Scientist: This site on a type II toxin-antitoxin system VapC family toxin from Cyanophyceae mixes greasy side chains with charges and exposed backbone. How does a binder cover the nonpolar surface while compensating polar groups for the water they lose?

The target sequence is: MSIITKLELIVGCRNKQELDSLDKFLRQFSIIQLNAQISLKAEQLMGSYYLSHGLLIPDALIAATAIENQIPLLSKNQRDYRFISELNLLKYP

The starting design, a 63-residue minibinder, is: PPPADRILIVFPRGSRRRSVREVIRSFARDLPEQLEELRKENPEPAESVEAFLRAARAFLRSQ

Co-folded model of the target and the binder:
């Protein structure tokens, strides 16, 4: 799981109880941190896809994480990622 | 070692606020049907999805 996804889930928490529940759940997963190569890749993706497809900054960082780590991405929101040719996007409904 | 047999799971970005529990439930609800197809084509990513689904179901039961 990307650190960006973790942060986005945290933003959805409304109180300490929800945050503690989330933290307990997320301990079961590896969190992939950002690094310089990921941020450079995200910059390239924004340059390539922002004007043409409206690529959002969080999505660029997530896609860059998957690309630089050479792992496939699983997301319910296929339309946010399917235009990124470098990304191995797994099918999901 | 290369992380080629791992998977990056992304929860949907909601246009409206939803509880973390509701986001996890929604993701886990649709996943079993796709897991069967994924397993046929991509055995190693399917293991990561299965592990996620088990963890999500346990989390949903504990609350």
């Amino acid at each position: 799981m990307s650190i960006i996804t973790k942060l986005e889930l945290i933003v959805g928490c409304r109180n300490k109880q929800e945050l503690d529940s989330l933290d307990k759940f997320l301990r079961q997963f590896s969190i992939i941190q950002l690094n310089a190569q990921i941020s450079l890749k995200a910059e390239q993706l924004m340059g390539s896809y922002y004007l043409s497809h409206g690529l959002l900054i969080p999505d660029a960082l997530i896609a860059a994480t998957a690309i630089e780590n050479q792992i496939p991405l699983l997301s319910k929101n296929q339309r946010d990622y399917r235009f990124i040719s470098e990304l191995n996007l797994l099918k999901y409904p | 070692p290369p992380p080629a047999d791992r998977i990056l799971i992304v929860f949907p970005r909601g246009s409206r606020r939803r509880s973390v529990r509701e986001v996890i439930r929604s993701f886990a609800r649709d996943l079993p049907e796709q897991l069967e197809e994924l397993r046929k084509e991509n055995p190693e990513p399917a293991e990561s999805v299965e592990a996620f689904l088990r963890a999500a179901r346990a989390f949903l039961r504990s609350q």

Colleague: It lays an extended loop along the target, pairing backbone with backbone, while its helices cover nearby hydrophobic surface. Every structure and outcome here is a computed prediction, without experimental confirmation.

Scientist: Binder Pro1 has no stable contact with the target. Does the design bind better with p.Pro1Gln?

Colleague: No, predicted binding is about the same. Glutamine finds no partner either, probably because this tip of the chain lies outside the interface. The starting design remains our baseline, the best so far.

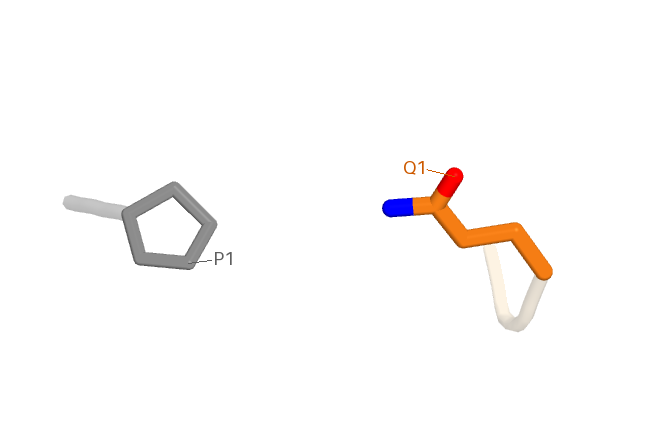
The p.Pro1Gln site, with the old binder overlaid on the new pose, the old side chain gray and the new orange; target residues, blue in other close-ups, are too distant to appear. Only one of the repeated predictions is pictured each time, with dashes for its possible hydrogen bonds; the text follows the consensus of the predictions, so the two can differ.

Scientist: Val20, in the binder's first helix, rests against target Leu22. In the model, does p.Val20Tyr tighten or loosen the complex?

Colleague: Neither; the modelled complex is about as tight. Tyrosine keeps target Leu22 and reaches Leu9, Cys13 and Glu18, while binder Ile7 loses target Pro72. There seems to be room for a ring, but no net reward. Valine stays.

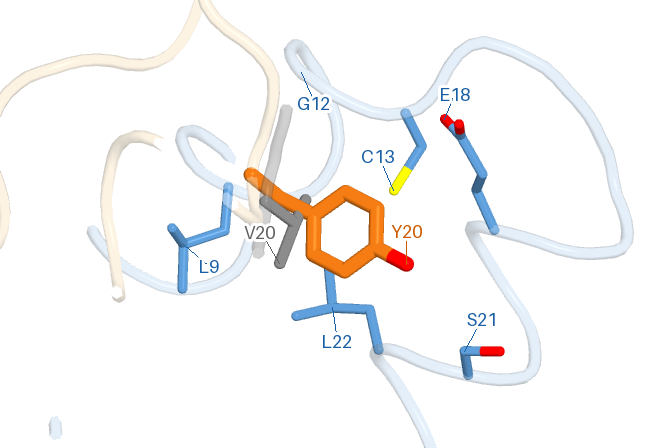
The p.Val20Tyr site among target Leu9, Cys13, Glu18 and Leu22.

Scientist: Binder Arg17 sits in a loop with no lasting target contact. Does the p.Arg17Gly mutant gain or lose affinity against the baseline?

Colleague: Neither; predicted affinity is conserved. Glycine also makes no steady contact, suggesting that this side chain contributes little. The baseline stands.

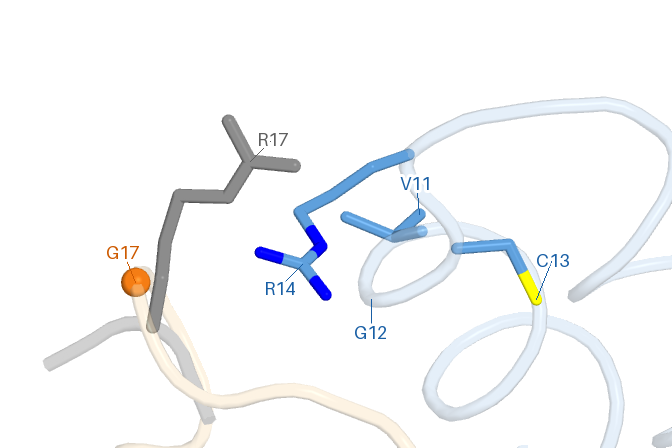
The p.Arg17Gly site near target Val11, Gly12, Cys13 and Arg14.

Scientist: The binder's terminal Gln63 hydrogen-bonds to target Ser21. If we introduce p.Gln63Arg, should we expect improvement?

Colleague: No, expect no meaningful change. Arginine gives up the bond without replacing it. A hydrogen bond at a chain end may be worth little when water can substitute. Glutamine remains.

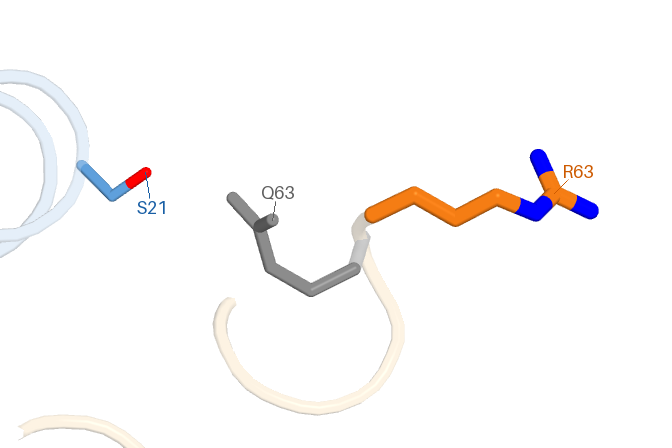
The p.Gln63Arg site beside target Ser21.

Scientist: Leu8, in the binder's extended loop, nestles among target Met1, Ser2, Ile62, Thr65, Ala66, Ile71 and Leu73, and its backbone bonds to those of Pro72 and Leu74. Is binding better with p.Leu8Phe?

Colleague: No, it is predicted to be much the same. Phenylalanine preserves the backbone bonds and reaches target Ile32, but gives up Met1 and Ile62. Extra hydrophobic bulk apparently just trades contacts, so the baseline keeps leucine.

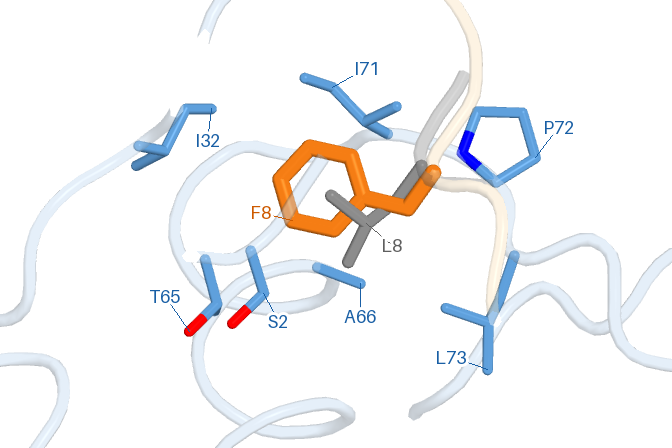
The p.Leu8Phe site with target Ser2, Ile32, Thr65, Ala66, Ile71 and Leu73.

Scientist: Leu38, in the binder's second helix, leans on target Leu90. Does p.Leu38Phe tighten or loosen the modelled complex?

Colleague: It tightens the modelled complex, and Phe38 enters the baseline. The ring only grazes target Leu90, Lys91 and Pro93. Elsewhere, binder Asp5 gains a hydrogen bond to the backbone of target Ser30, while binder Gln34 loses target Tyr92. The benefit may come from how the whole binder settles, since the ring's own contacts are so light.

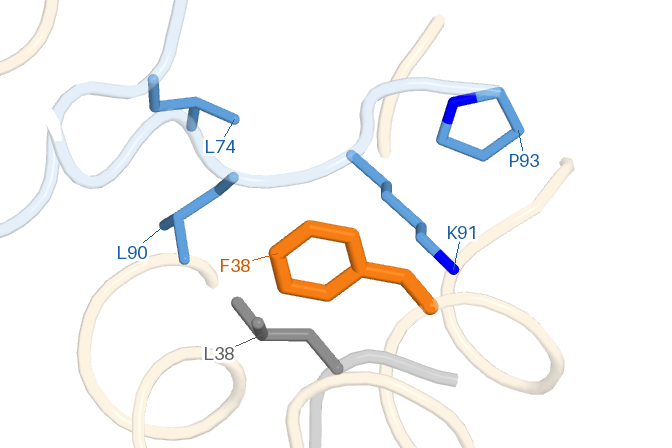
The p.Leu38Phe site with target Leu74, Leu90, Lys91 and Pro93.

Scientist: In this baseline, binder Arg17 just brushes target Arg14. Does p.Arg17Gln gain or lose affinity?

Colleague: Neither; computed affinity holds level. Glutamine has no steady partner. As with glycine, removing the charge seems to matter little in this loop, and arginine stays.

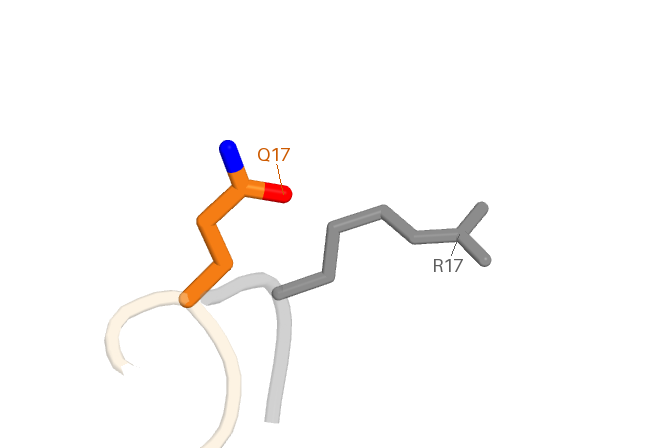
The p.Arg17Gln site, with no target residue close enough to show.

Scientist: Binder Asp5, in the opening loop, lies against target Phe29 and Ser30, hydrogen-bonding to the serine's backbone and side chain. Should we expect improvement from p.Asp5Ser?

Colleague: No, expect a decline. The new serine holds none of those contacts, and binder Ala4 loses target Phe29 too. It is probably too short to replace a carboxylate that pins down this stretch. Asp5 is kept.

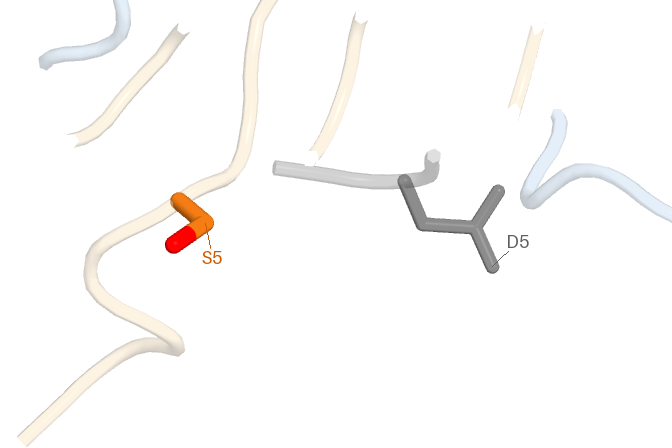
The p.Asp5Ser site, with the old binder overlaid on the new pose and no target residue within drawing range.

Scientist: Binder loop residue Arg13 touches target Glu8 and forms salt bridges with it and Asp59. Does the design bind better with p.Arg13Tyr?

Colleague: No, about the same in the prediction. Tyrosine still lies against target Glu8, but the salt bridges vanish. Their attraction may barely repay the cost of stripping water from the charges. The baseline is unchanged.

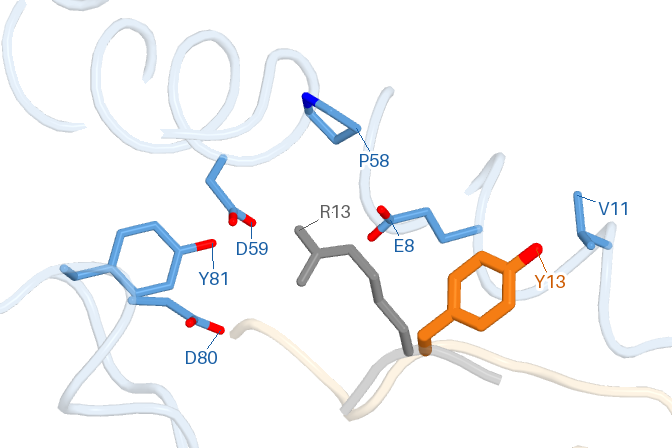
The p.Arg13Tyr site with target Glu8, Pro58, Asp59 and Tyr81.

Scientist: Glu41, in the binder's second helix, has no persistent target contact. Does p.Glu41Asp tighten or loosen the complex?

Colleague: Neither, according to the model. Aspartate makes no steady contact either, and shortening the side chain while preserving its charge seems harmless. Glutamate stays.

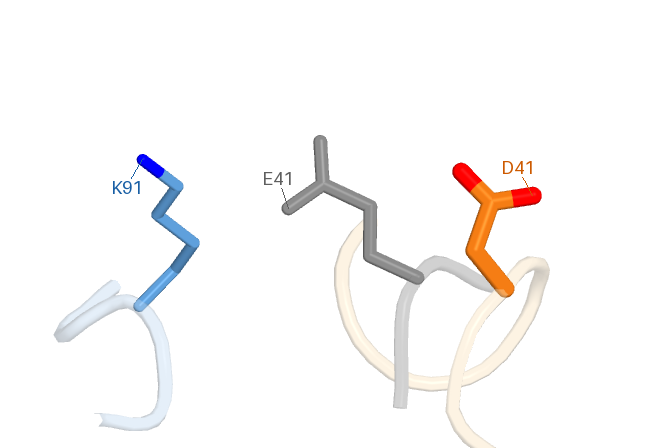
The p.Glu41Asp site near target Lys91.

Scientist: Ala56, in the binder's third helix, lightly touches target Phe25. Does the p.Ala56Trp mutant gain or lose affinity?

Colleague: It loses a great deal of predicted affinity. The model cannot place this mutant reliably, so its contacts cannot be interpreted. Plausibly, an indole cannot fit where a methyl group sits, and it disrupts the interface or the binder's fold. Alanine is retained.

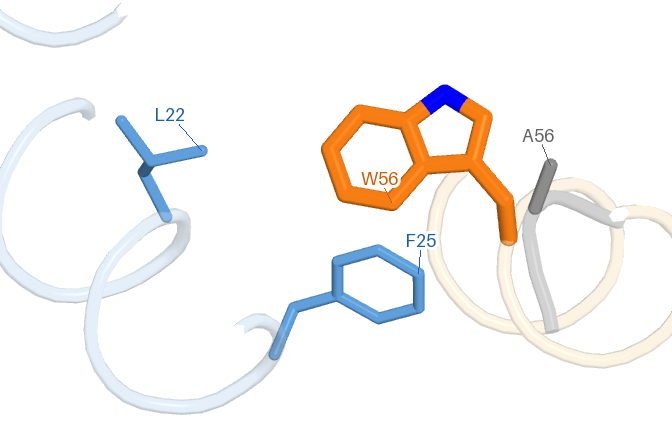
The p.Ala56Trp site with target Leu22 and Phe25.

Scientist: Binder Leu8 still occupies its largely hydrophobic pocket beside target Met1 and Ser2. If we introduce p.Leu8Glu, should the binder improve?

Colleague: Yes, improvement is expected, and binder Glu8 joins Phe38 in the baseline. It keeps the backbone pairing and still touches target Met1, Ser2, Ile62 and Leu73. It adds hydrogen bonds to target Thr5 and to the backbone and side chain of Ser2. Its methylenes likely suit the greasy wall while its carboxylate satisfies the polar rim, which neither leucine nor phenylalanine can do.

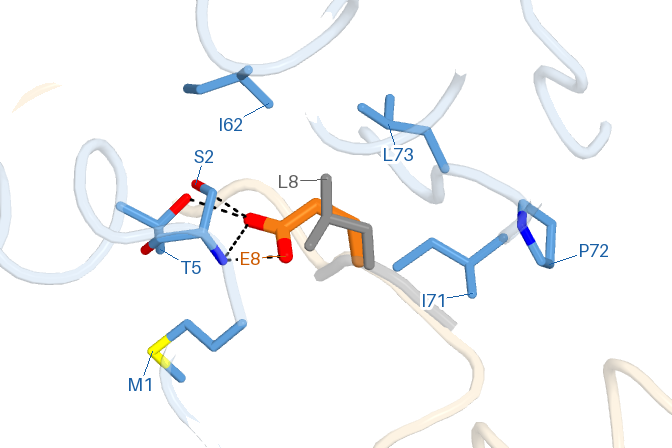
The p.Leu8Glu site with target Met1, Ser2, Thr5, Ile62 and Leu73.

Scientist: Leu31, in the loop before the binder's second helix, contacts target Tyr92 and Pro93. Is binding better with p.Leu31Asn?

Colleague: Yes, predicted binding is better, so Asn31 is carried forward. It merely skims target Tyr92. However, binder Glu8 now reaches target Ala66 and Ile71, and the backbone of binder Ile9 hydrogen-bonds to target Thr5. Binder Leu35 and Phe38 lose target Pro93. Relaxing the contact here may let the extended loop seat more snugly.

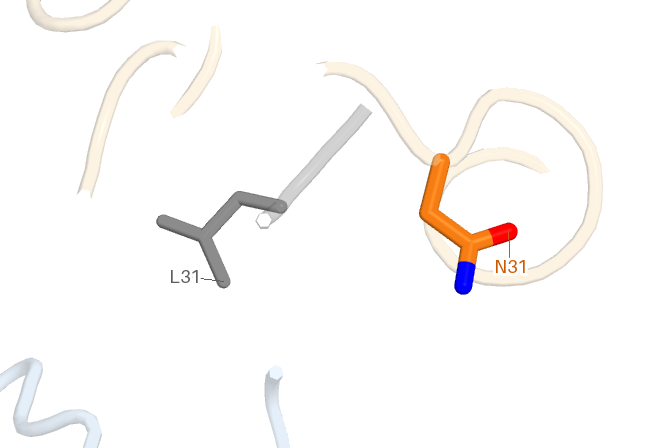
The p.Leu31Asn site, with the old binder overlaid on the new pose and no target residue near enough to draw.

Scientist: Binder Glu41 still has no steady partner on the target. Does p.Glu41Gln tighten or loosen the modelled complex?

Colleague: It loosens it in the model, so glutamate remains. Glutamine also lacks a partner, but binder Gln34 loses its contact with target Tyr92 and its hydrogen bond to the backbone of Pro93. Since aspartate is tolerated in an earlier baseline, negative charge may help position this helix, though no direct contact establishes that.

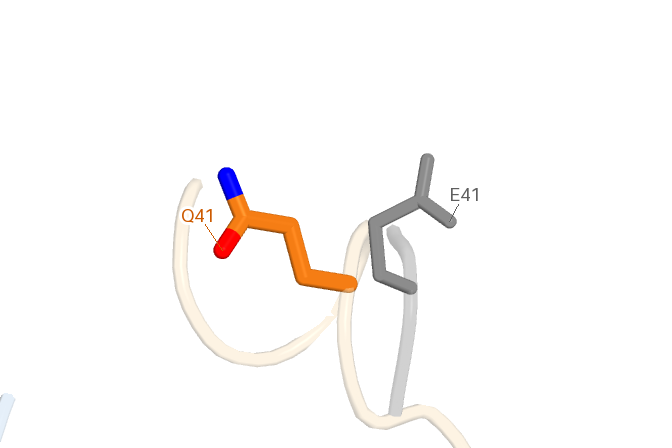
The p.Glu41Gln site, with no target residue close enough to appear.

Scientist: Ile9, in the binder's extended loop, lies against target Leu74 and bonds through its backbone to Thr5. Does p.Ile9Arg gain or lose affinity?

Colleague: Predicted affinity falls sharply, and isoleucine stays. Arginine preserves those contacts, so they don't explain the drop. Elsewhere, binder Glu8 loses target Ala66, binder Gln34 its bond to target Pro93, and binder Phe38 its contact with target Lys91. A long, charged side chain in nonpolar surroundings may unsettle the wider interface.

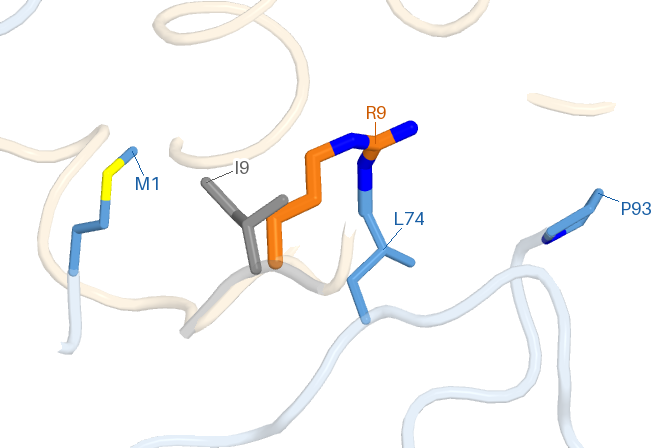
The p.Ile9Arg site with target Met1, Leu74 and Pro93.

Scientist: Pro2, near the binder's amino terminus, makes no stable target contact. Should we expect improvement with p.Pro2Asn?

Colleague: No, expect a decline. Asparagine adds a hydrogen bond to the backbone of target Gln28, but binder Glu8, Val10 and Gln34 lose target Ala66, Ile62 and Tyr92, respectively. The new bond may pull the loop out of position, or proline's rigidity may matter. Proline is kept.

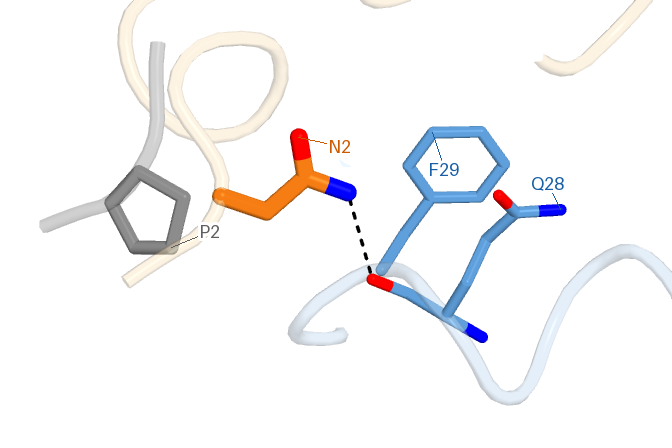
The p.Pro2Asn site beside target Gln28 and Phe29.

Scientist: Which design comes out best overall?

Colleague: The one carrying p.Leu8Glu+p.Leu31Asn+p.Leu38Phe. It is predicted to bind far better than the start, and its interface is modelled with confidence.

Its sequence is: PPPADRIEIVFPRGSRRRSVREVIRSFARDNPEQLEEFRKENPEPAESVEAFLRAARAFLRSQ

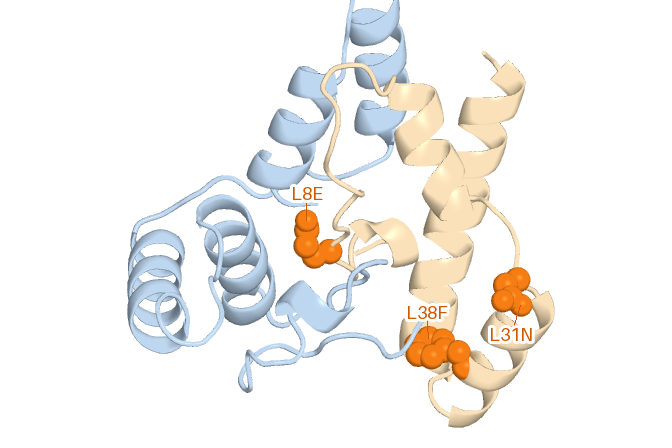
The whole final complex, with the target pale blue, the binder pale orange and the side chains changed by p.Leu8Glu+p.Leu31Asn+p.Leu38Phe as orange spheres.

Scientist: So what does this target want from a binder?

Colleague: The predictions favor an extended loop paired with the backbone of target Pro72 and Leu74. In that loop, binder Ile7, Ile9, Val10 and Phe11 supply hydrophobic contact, while the carboxylates of Asp5 and Glu8 accept hydrogen bonds, the former from target Ser30 and the latter from target Ser2 and Thr5.

Around target Leu90 to Pro93, they favor a binder with aromatic Phe38, small polar Asn31 and hydrogen-bonding Gln34, probably supported by an acidic residue at position 41. Binder Ile24, Phe52 and Phe59 cover the patch formed by target Phe25 and Phe29.

On the binder, the predictions argue against great bulk at position 56, arginine at 9, shortening Asp5 to serine, neutralizing Glu41 and replacing Pro2 with asparagine. An added contact appears to help only when the rest of the interface stays well seated.